# A minibinder at the sheet edge of ecotin-like protein 1

Ecotin-like protein 1 of Leishmania infantum presents the open edge of a β-sheet, flanked by loops bearing prolines and aromatic side chains. A 68-residue minibinder covered this surface, mainly with its first strand and second helix.

Target sequence: MSYCKIEAPYPTAEAGEKRIIFALDPKGDEAEQEQYMLQLIPGRVLEMSRNDAANHQTLGGSIEQHTVEGWGAKFFHVKLAKQAASTLMHVHDEDHSEKVRKFVAMPNPPLFPYRSRCPVVVYLPNDAELRYGIWCGGQQMQAVTE

Starting binder: QRLTVVVADPANGSPRDPMTVTIEEDPDASLADFLEEALARIEQNPRWRDLPQVRILRDFARALRAAQ

Folding the sequences together gives this model.
């Protein structure tokens, strides 16, 4: 079947990168297609002052989706900035607050189809952390009547 | 270079601690080899071994092996 044609279906991680593989809980093909989405949330745990942690930070980056030829499956390649961007540059004089660790995520983490038949395979920087969310919604459409 | 395999309970009604296995990749070994090693460790834990996610990962490892 389609699995027979793959010489290197999932490339080895490049230097400075790691692979994460996980399987989603099966919900049944129809429900997965109609009711569920997967959200991938790459980020880094960064040390910062408690005062800075109260501000919003993001890490620039992208998620590239690649199709595994012959399998109908995909893998994801994450690029992620090493330094956070803040919406507030600095409004405090001196920051003597205690250091804390905070997960700083990619902005607008994207949603992908929920497909449990193949594991989710993600390549990301060694020092990054992948979080994810499962979104589920309504089971039927309704027309807007005037 | 590292491969991390994660098994998590279904999230939506219960607190969960995922099981995570990290394997240092050997350039002379295949992804199937790494998955089988991770699965062996996961399957030693009765809490995790019977989850459908483990079966999916095992089927994936078998598919990778058969494609070789």
């Amino acid at each position: 079947m389609s699995y027979c044609k793959i010489e290197a279906p999932y490339p080895t991680a490049e230097a400075g990168e790691k692979r994460i593989i996980f399987a989603l809980d099966p919900k049944g093909d129809e429900a997965e297609q109609e009711q569920y989405m997967l959200q991938l949330i790459p980020g880094r745990v960064l040390e910062m002052s408690r005062n800075d942690a109260a501000n919003h930070q993001t890490l620039g980056g992208s998620i590239e989706q690649h199709t595994v030829e012959g399998w109908g499956a995909k893998f994801f390649h994450v690029k992620l900035a090493k330094q956070a961007a803040s919406t507030l540059m600095h409004v405090h004089d001196e920051d003597h607050s205690e250091k804390v660790r905070k997960f700083v995520a990619m902005p607008n983490p994207p949603l992908f189809p929920y497909r449990s038949r193949c594991p989710v395979v993600v390549y990301l920087p060694n020092d990054a952390e992948l979080r994810y969310g499962i979104w589920c919604g309504g089971q039927q459409m309704q027309a807007v009547t005037e | 270079q590292r491969l991390t395999v994660v098994v998590a309970d279904p999230a939506n009604g219960s607190p969960r601690d995922p099981m995570t296995v990290t394997i240092e990749e050997d350039p002379d070994a295949s992804l199937a080899d790494f998955l089988e090693e991770a699965l062996a460790r996961i399957e030693q834990n009765p809490r995790w071994r019977d989850l459908p996610q483990v079966r999916i990962l095992r089927d994936f490892a078998r598919a990778l092996r058969a494609a070789q």

All structures and changes in binding described here came from computational prediction, not from laboratory measurement.

In the starting design, binder residues Arg2, Thr4 and Val6 paired through their backbones with the target strand carrying Arg19 and Ile21. The binder's second helix ran from target Pro26, across Ala23 and Pro119, to Tyr10 and Trp71.

## The amino terminus and the loop at target Asp25

With Q1M applied, binding was predicted to be roughly maintained. The binder's terminal glutamine had rested on target Ala13 and hydrogen-bonded to its backbone. Methionine lost that bond but touched both Thr12 and Ala13, apparently an even exchange. The starting design was retained.

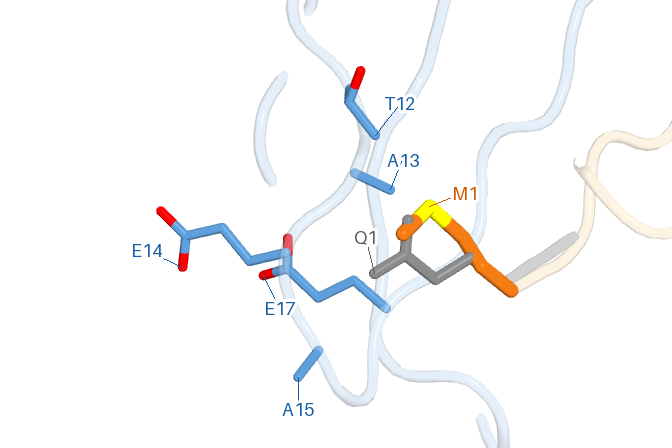
Q1M, with the old side chain in gray, the new one in orange, and target residues including Thr12, Ala13 and Glu17 in blue. The close-ups each come from a single predicted structure, whose polar contacts are dashed; the description keeps to bonds found in a majority of the models.

P10D/Q53R on the binder brought predicted binding down against the starting design. In the helix, Arg53 kept the glutamine's contacts with target Ala23 and Asp25, reached Leu24 and formed a salt bridge with Asp25. In the binder's loop, Pro10 had leaned on that same aspartate, whereas Asp10 hardly met it. Like charges or the loss of proline's rigidity may have outweighed the salt bridge, but the mutations were not tested apart. Neither was kept.

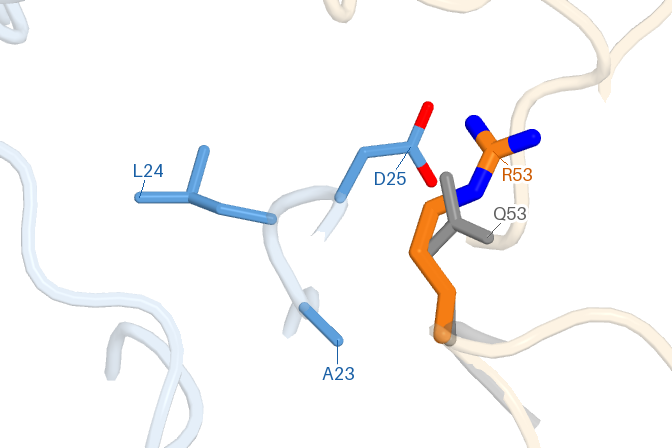
Q53R beside target Ala23, Leu24 and Asp25.

## The edge strand and the two ends of the binder

Modelled binding after V5W/A67R was far weaker, and the pair was dropped. Strand residue Val5 had only grazed target Ile21, as helix residue Ala67 had grazed target Ile6 and Trp71. The variant could not be placed reliably on the target, so its contacts are unknown. Either large side chain may have been hard to accommodate.

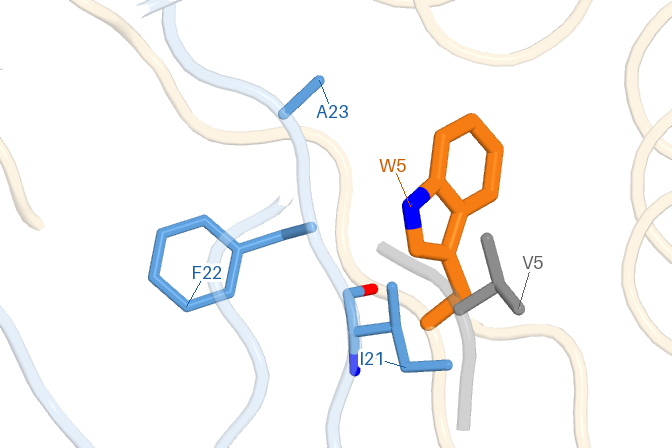
V5W with target Ile21, Phe22 and Ala23.

Relative to the starting design, A63V/A67L weakened the predicted association and was also set aside. Near the end of the helix, Val63 still lay against target Trp71, while Leu67 engaged Pro9 and Trp71, and binder Phe60 gained contact with target Ile21. These added hydrophobic contacts do not explain the decline, although valine generally suits a helix less well than alanine.

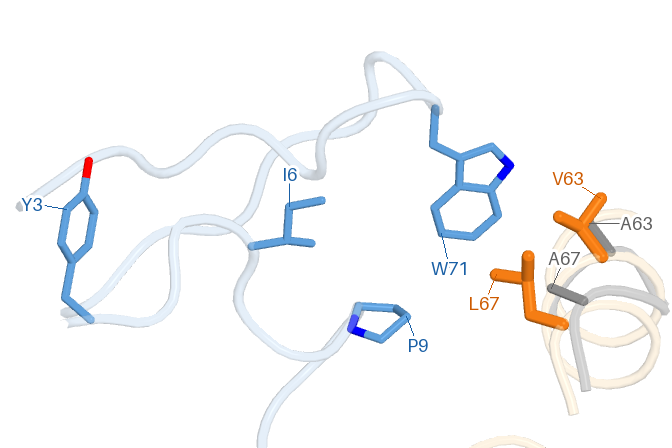
A63V/A67L among target Tyr3, Ile6, Pro9 and Trp71.

For the binder carrying T4P, the computed association was heavily disfavored against the starting design. Thr4 had made backbone hydrogen bonds with target Arg19 and Ile21; with proline, no dependable bound arrangement emerged. Proline lacks an amide hydrogen and restricts the backbone, so it probably disrupted the pairing of the strands. Threonine stayed.

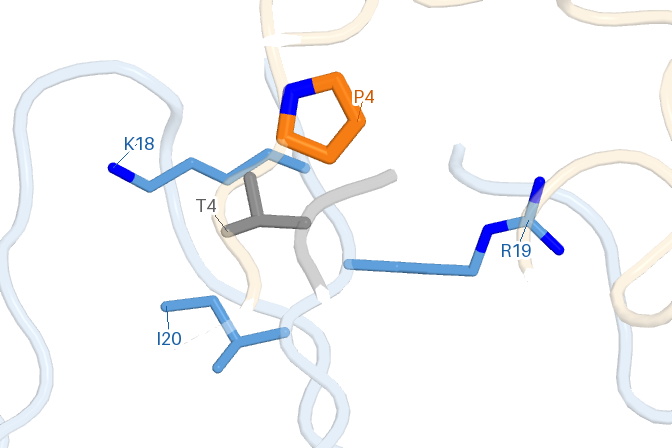
T4P opposite target Lys18, Arg19 and Ile20.

Bearing the Q1G mutation, the binder was predicted to bind more strongly, and it became the best design so far. Glycine gave up the contact and hydrogen bond with target Ala13 and merely brushed Glu17. No new interaction accounts for the gain; perhaps the neighboring strand settled more easily without a terminal side chain against that target loop.

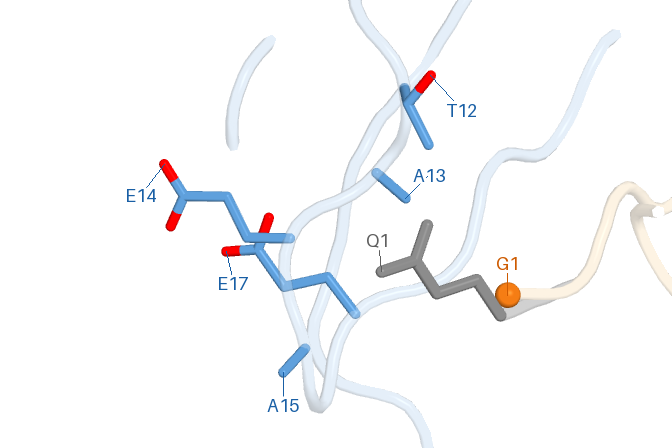
Q1G near target Thr12, Ala13 and Glu17.

## The helix face and the strand beside it

With A8L/F60W applied to the Gly1 design, expected binding was slightly reduced. Loop residue Ala8 had scarcely reached target Tyr132, whereas Leu8 contacted Leu24, Tyr132 and Ile134 and paired with the backbone of Ala23. In the helix, Trp60 kept the phenylalanine's contacts with target Tyr10 and Pro119, exchanged Val121 for Ile6 and Ile21, and hydrogen-bonded to the Ile6 backbone.

Elsewhere, despite further gains, target Arg19 lost its contact with binder Leu3 and its salt bridge with binder Glu25, and binder Pro10 left target Asp25. The larger residues may have shifted the binder, trading old interactions for new. Neither was carried forward.

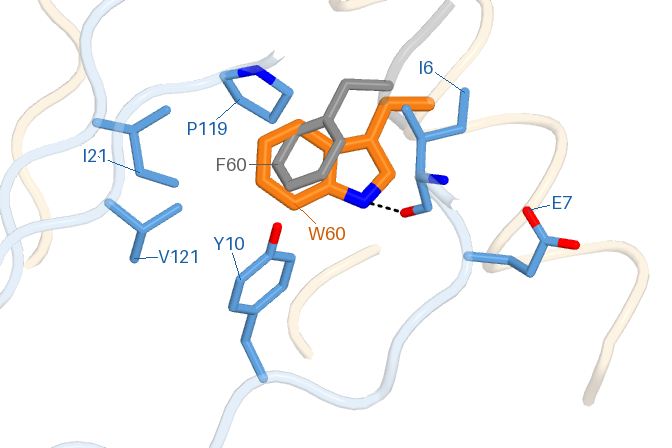
F60W among target Ile6, Tyr10, Ile21, Pro119 and Val121.

P52A on the binder moved predicted binding up, and it joined Q1G in the best design so far. Early in the second helix, alanine sat against target Pro26 just as proline had. Binder Pro15 gained contact with target Tyr132, while binder Gln53 drew away from target Asp25. Since position 52 kept its partner, the benefit may have come from a less constrained backbone.

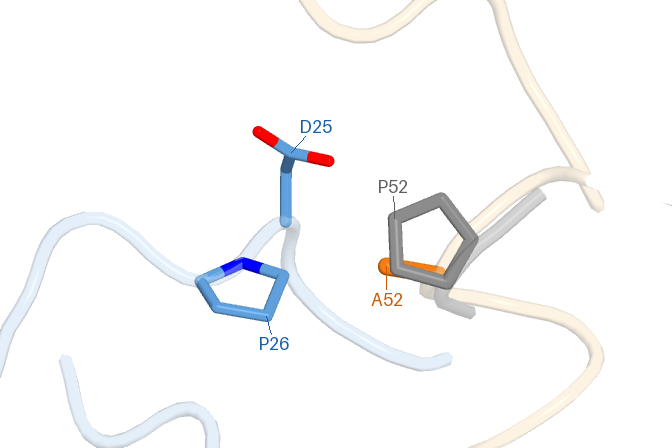
P52A beside target Asp25 and Pro26.

Computed binding after T4F was about the same as that of the Q1G/P52A design. Phenylalanine preserved the backbone bonds to target Arg19 and Ile21 and laid its ring against Lys18 and Ile20, while binder Phe60 lost target Val121. The position seemed to tolerate bulk as long as the strands stayed paired, but the mutation was not adopted.

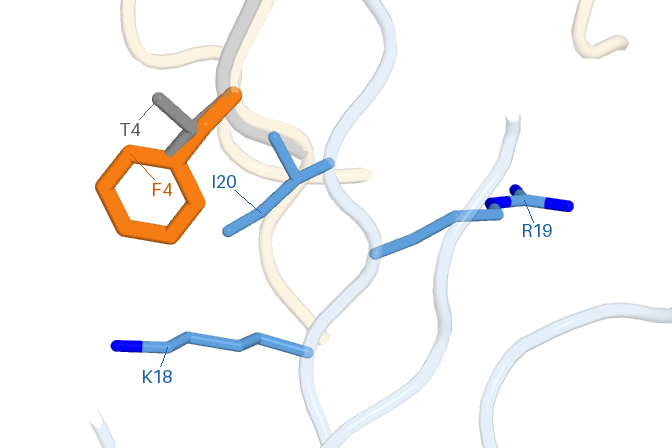
T4F opposite target Lys18, Arg19 and Ile20.

Relative to the best design so far, Q53N weakened the modelled association, and glutamine was retained. The shorter amide still touched target Ala23, but binder Ile56 lost that residue, and binder Phe60 and Pro15 lost target Val121 and Tyr132, respectively. Although binder Val6 gained target Phe22, removing a methylene may have altered how the helix was seated.

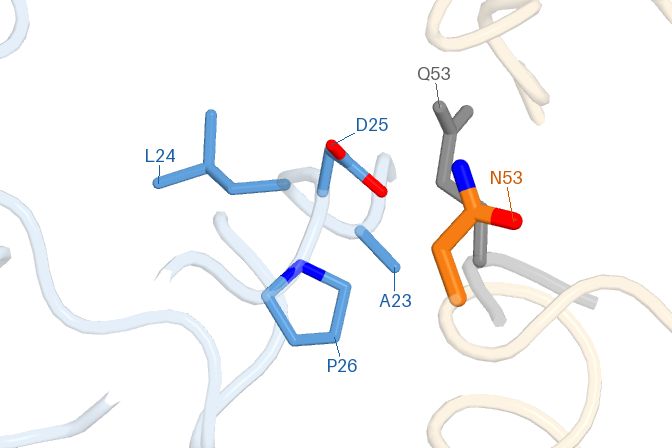
Q53N with target Ala23, Leu24, Asp25 and Pro26.

## The binder's loops and the sheet edge

For the binder carrying P27A/W48Y, predicted association was on par with the best design so far. Neither loop position made lasting contact with the target before or after mutation, which fits the neutral result. The pair was not kept.

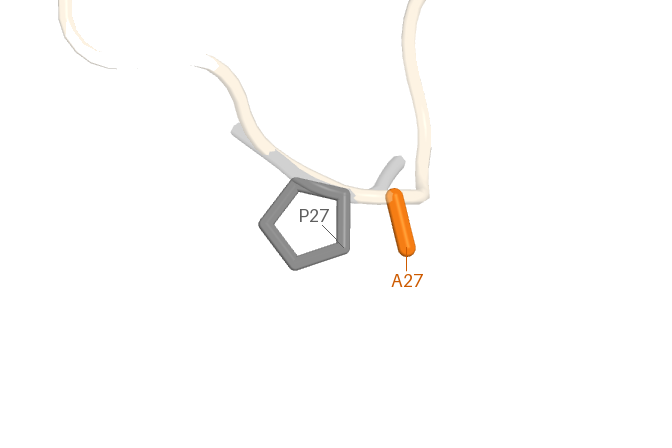
P27A, with no target residue near enough to be drawn.

Bearing V5L, the binder was expected to bind less strongly, so valine remained. Leucine pressed against target Ile21, which valine had only skimmed, but binder Phe60 lost both Ile21 and Val121 of the target, and binder Pro15 left target Tyr132. New contacts elsewhere did not compensate. The longer side chain may have competed with Phe60 for room, and it also gave up the β-branching that suits a strand.

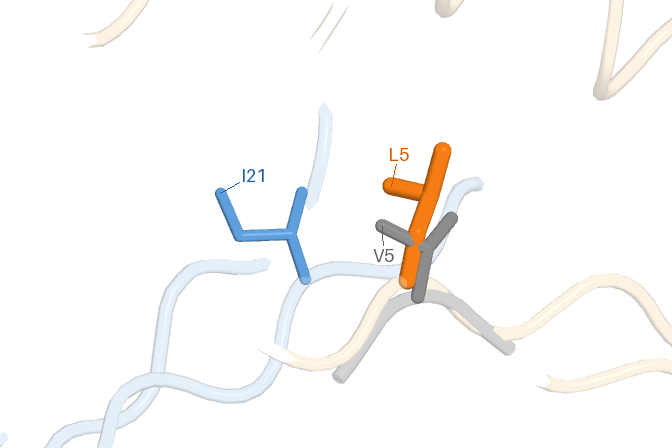
V5L next to target Ile21.

With G1R/G13Y applied, predicted binding was greatly reduced, and both mutations were discarded. Arg1 returned the terminus to the target loop, touching Thr12 and Ala13 and hydrogen-bonding to the Ala13 backbone. Binder Gly13 had lightly touched target Ile134, whereas Tyr13 found no consistent partner, and binder Pro15 and Phe60 lost target Tyr132 and Ile21, respectively. Either glycine may have supplied useful space or backbone freedom; the variant did not distinguish them.

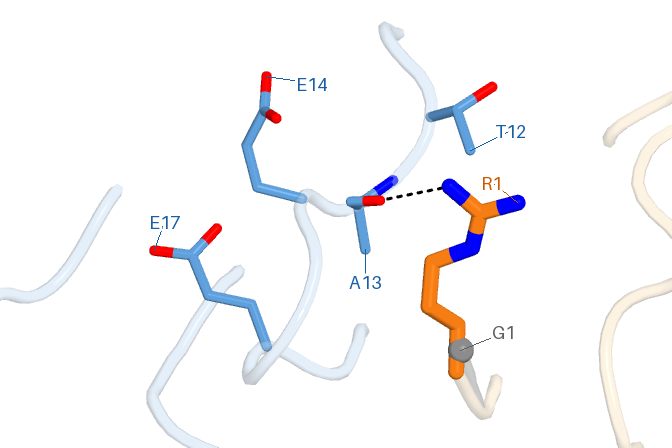
G1R near target Thr12, Ala13, Glu14 and Glu17.

T4E/W48F on the binder nudged predicted binding slightly up, and both mutations entered the best design so far. Glu4 kept the backbone pairing with target Arg19 and Ile21, lay along Lys18 and Ile20, and formed a salt bridge with Lys18. Binder Phe48, like the tryptophan before it, had no regular target contact, and binder Pro15 lost target Tyr132. The charge pair is a plausible source of the small gain, although T4E was not tested alone.

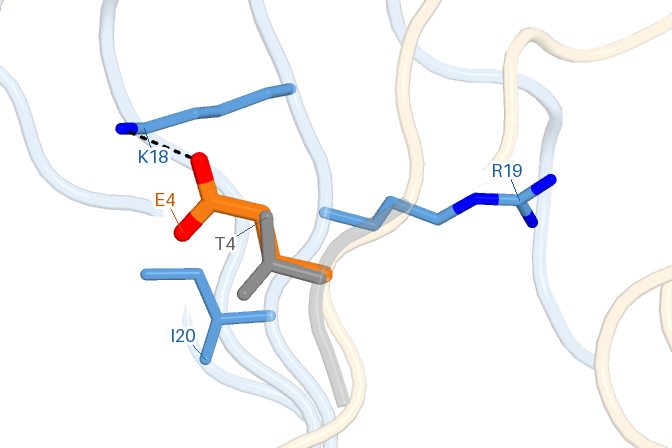
T4E opposite target Lys18, Arg19 and Ile20.

## The aromatic patch at target Tyr10 and Trp71

Modelled binding after A63T/L64Y was weaker than that of the best design so far, and the pair was rejected. Thr63 nearly lost the contact that alanine had made with target Trp71. Tyr64 kept the leucine's partners, target Tyr10 and Trp71, and added Pro9. Farther back along the helix, binder Ile56 and Leu57 lost target Pro119 and binder Phe60 lost target Ile21, suggesting that changes at the helix end displaced its middle.

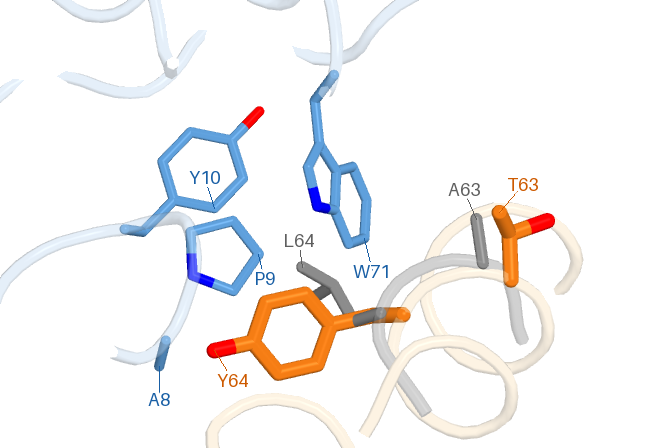
A63T/L64Y among target Ala8, Pro9, Tyr10 and Trp71.

## What the surface asks of a binder

The best design overall carried Q1G/T4E/W48F/P52A. It was predicted to bind far better than the starting design, with a confidently modelled interface.

Its sequence: GRLEVVVADPANGSPRDPMTVTIEEDPDASLADFLEEALARIEQNPRFRDLAQVRILRDFARALRAAQ

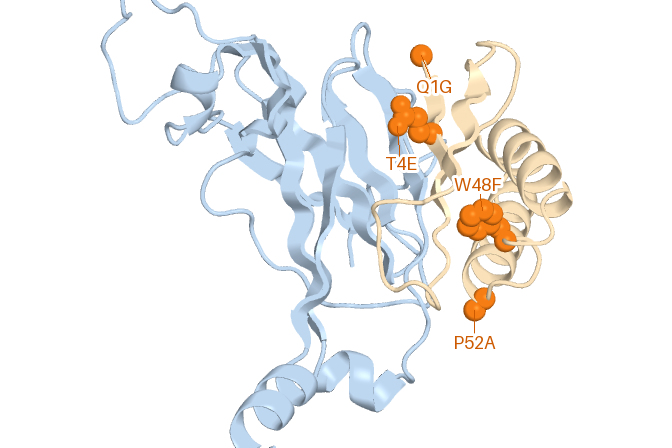
The final complex, with the target in pale blue, the binder in pale orange and the side chains that differ from the start as orange spheres.

The predictions favored a binder strand whose positions 2, 4 and 6 paired with the backbone of target Arg19 and Ile21. Position 4 accepted threonine, phenylalanine or glutamate, but not proline. In the best design, binder Glu4 and Glu25 met the positive charges of target Lys18 and Arg19, and binder Leu3 covered target Arg19 and Ile21. Along the helix, hydrophobic Ile56, Leu57, Phe60 and Leu64 spanned the target from Ala23 and Pro119 to Tyr10 and Trp71.

Around that core, the predictions favored glycine at binder position 1, valine at 5, alanine at 52 and glutamine at 53. Variants with larger residues at 60, 63, 64 or 67 fared worse, though always as paired mutations. The changes to avoid were those likely to break strand pairing and those that added bulk at the expense of established contacts.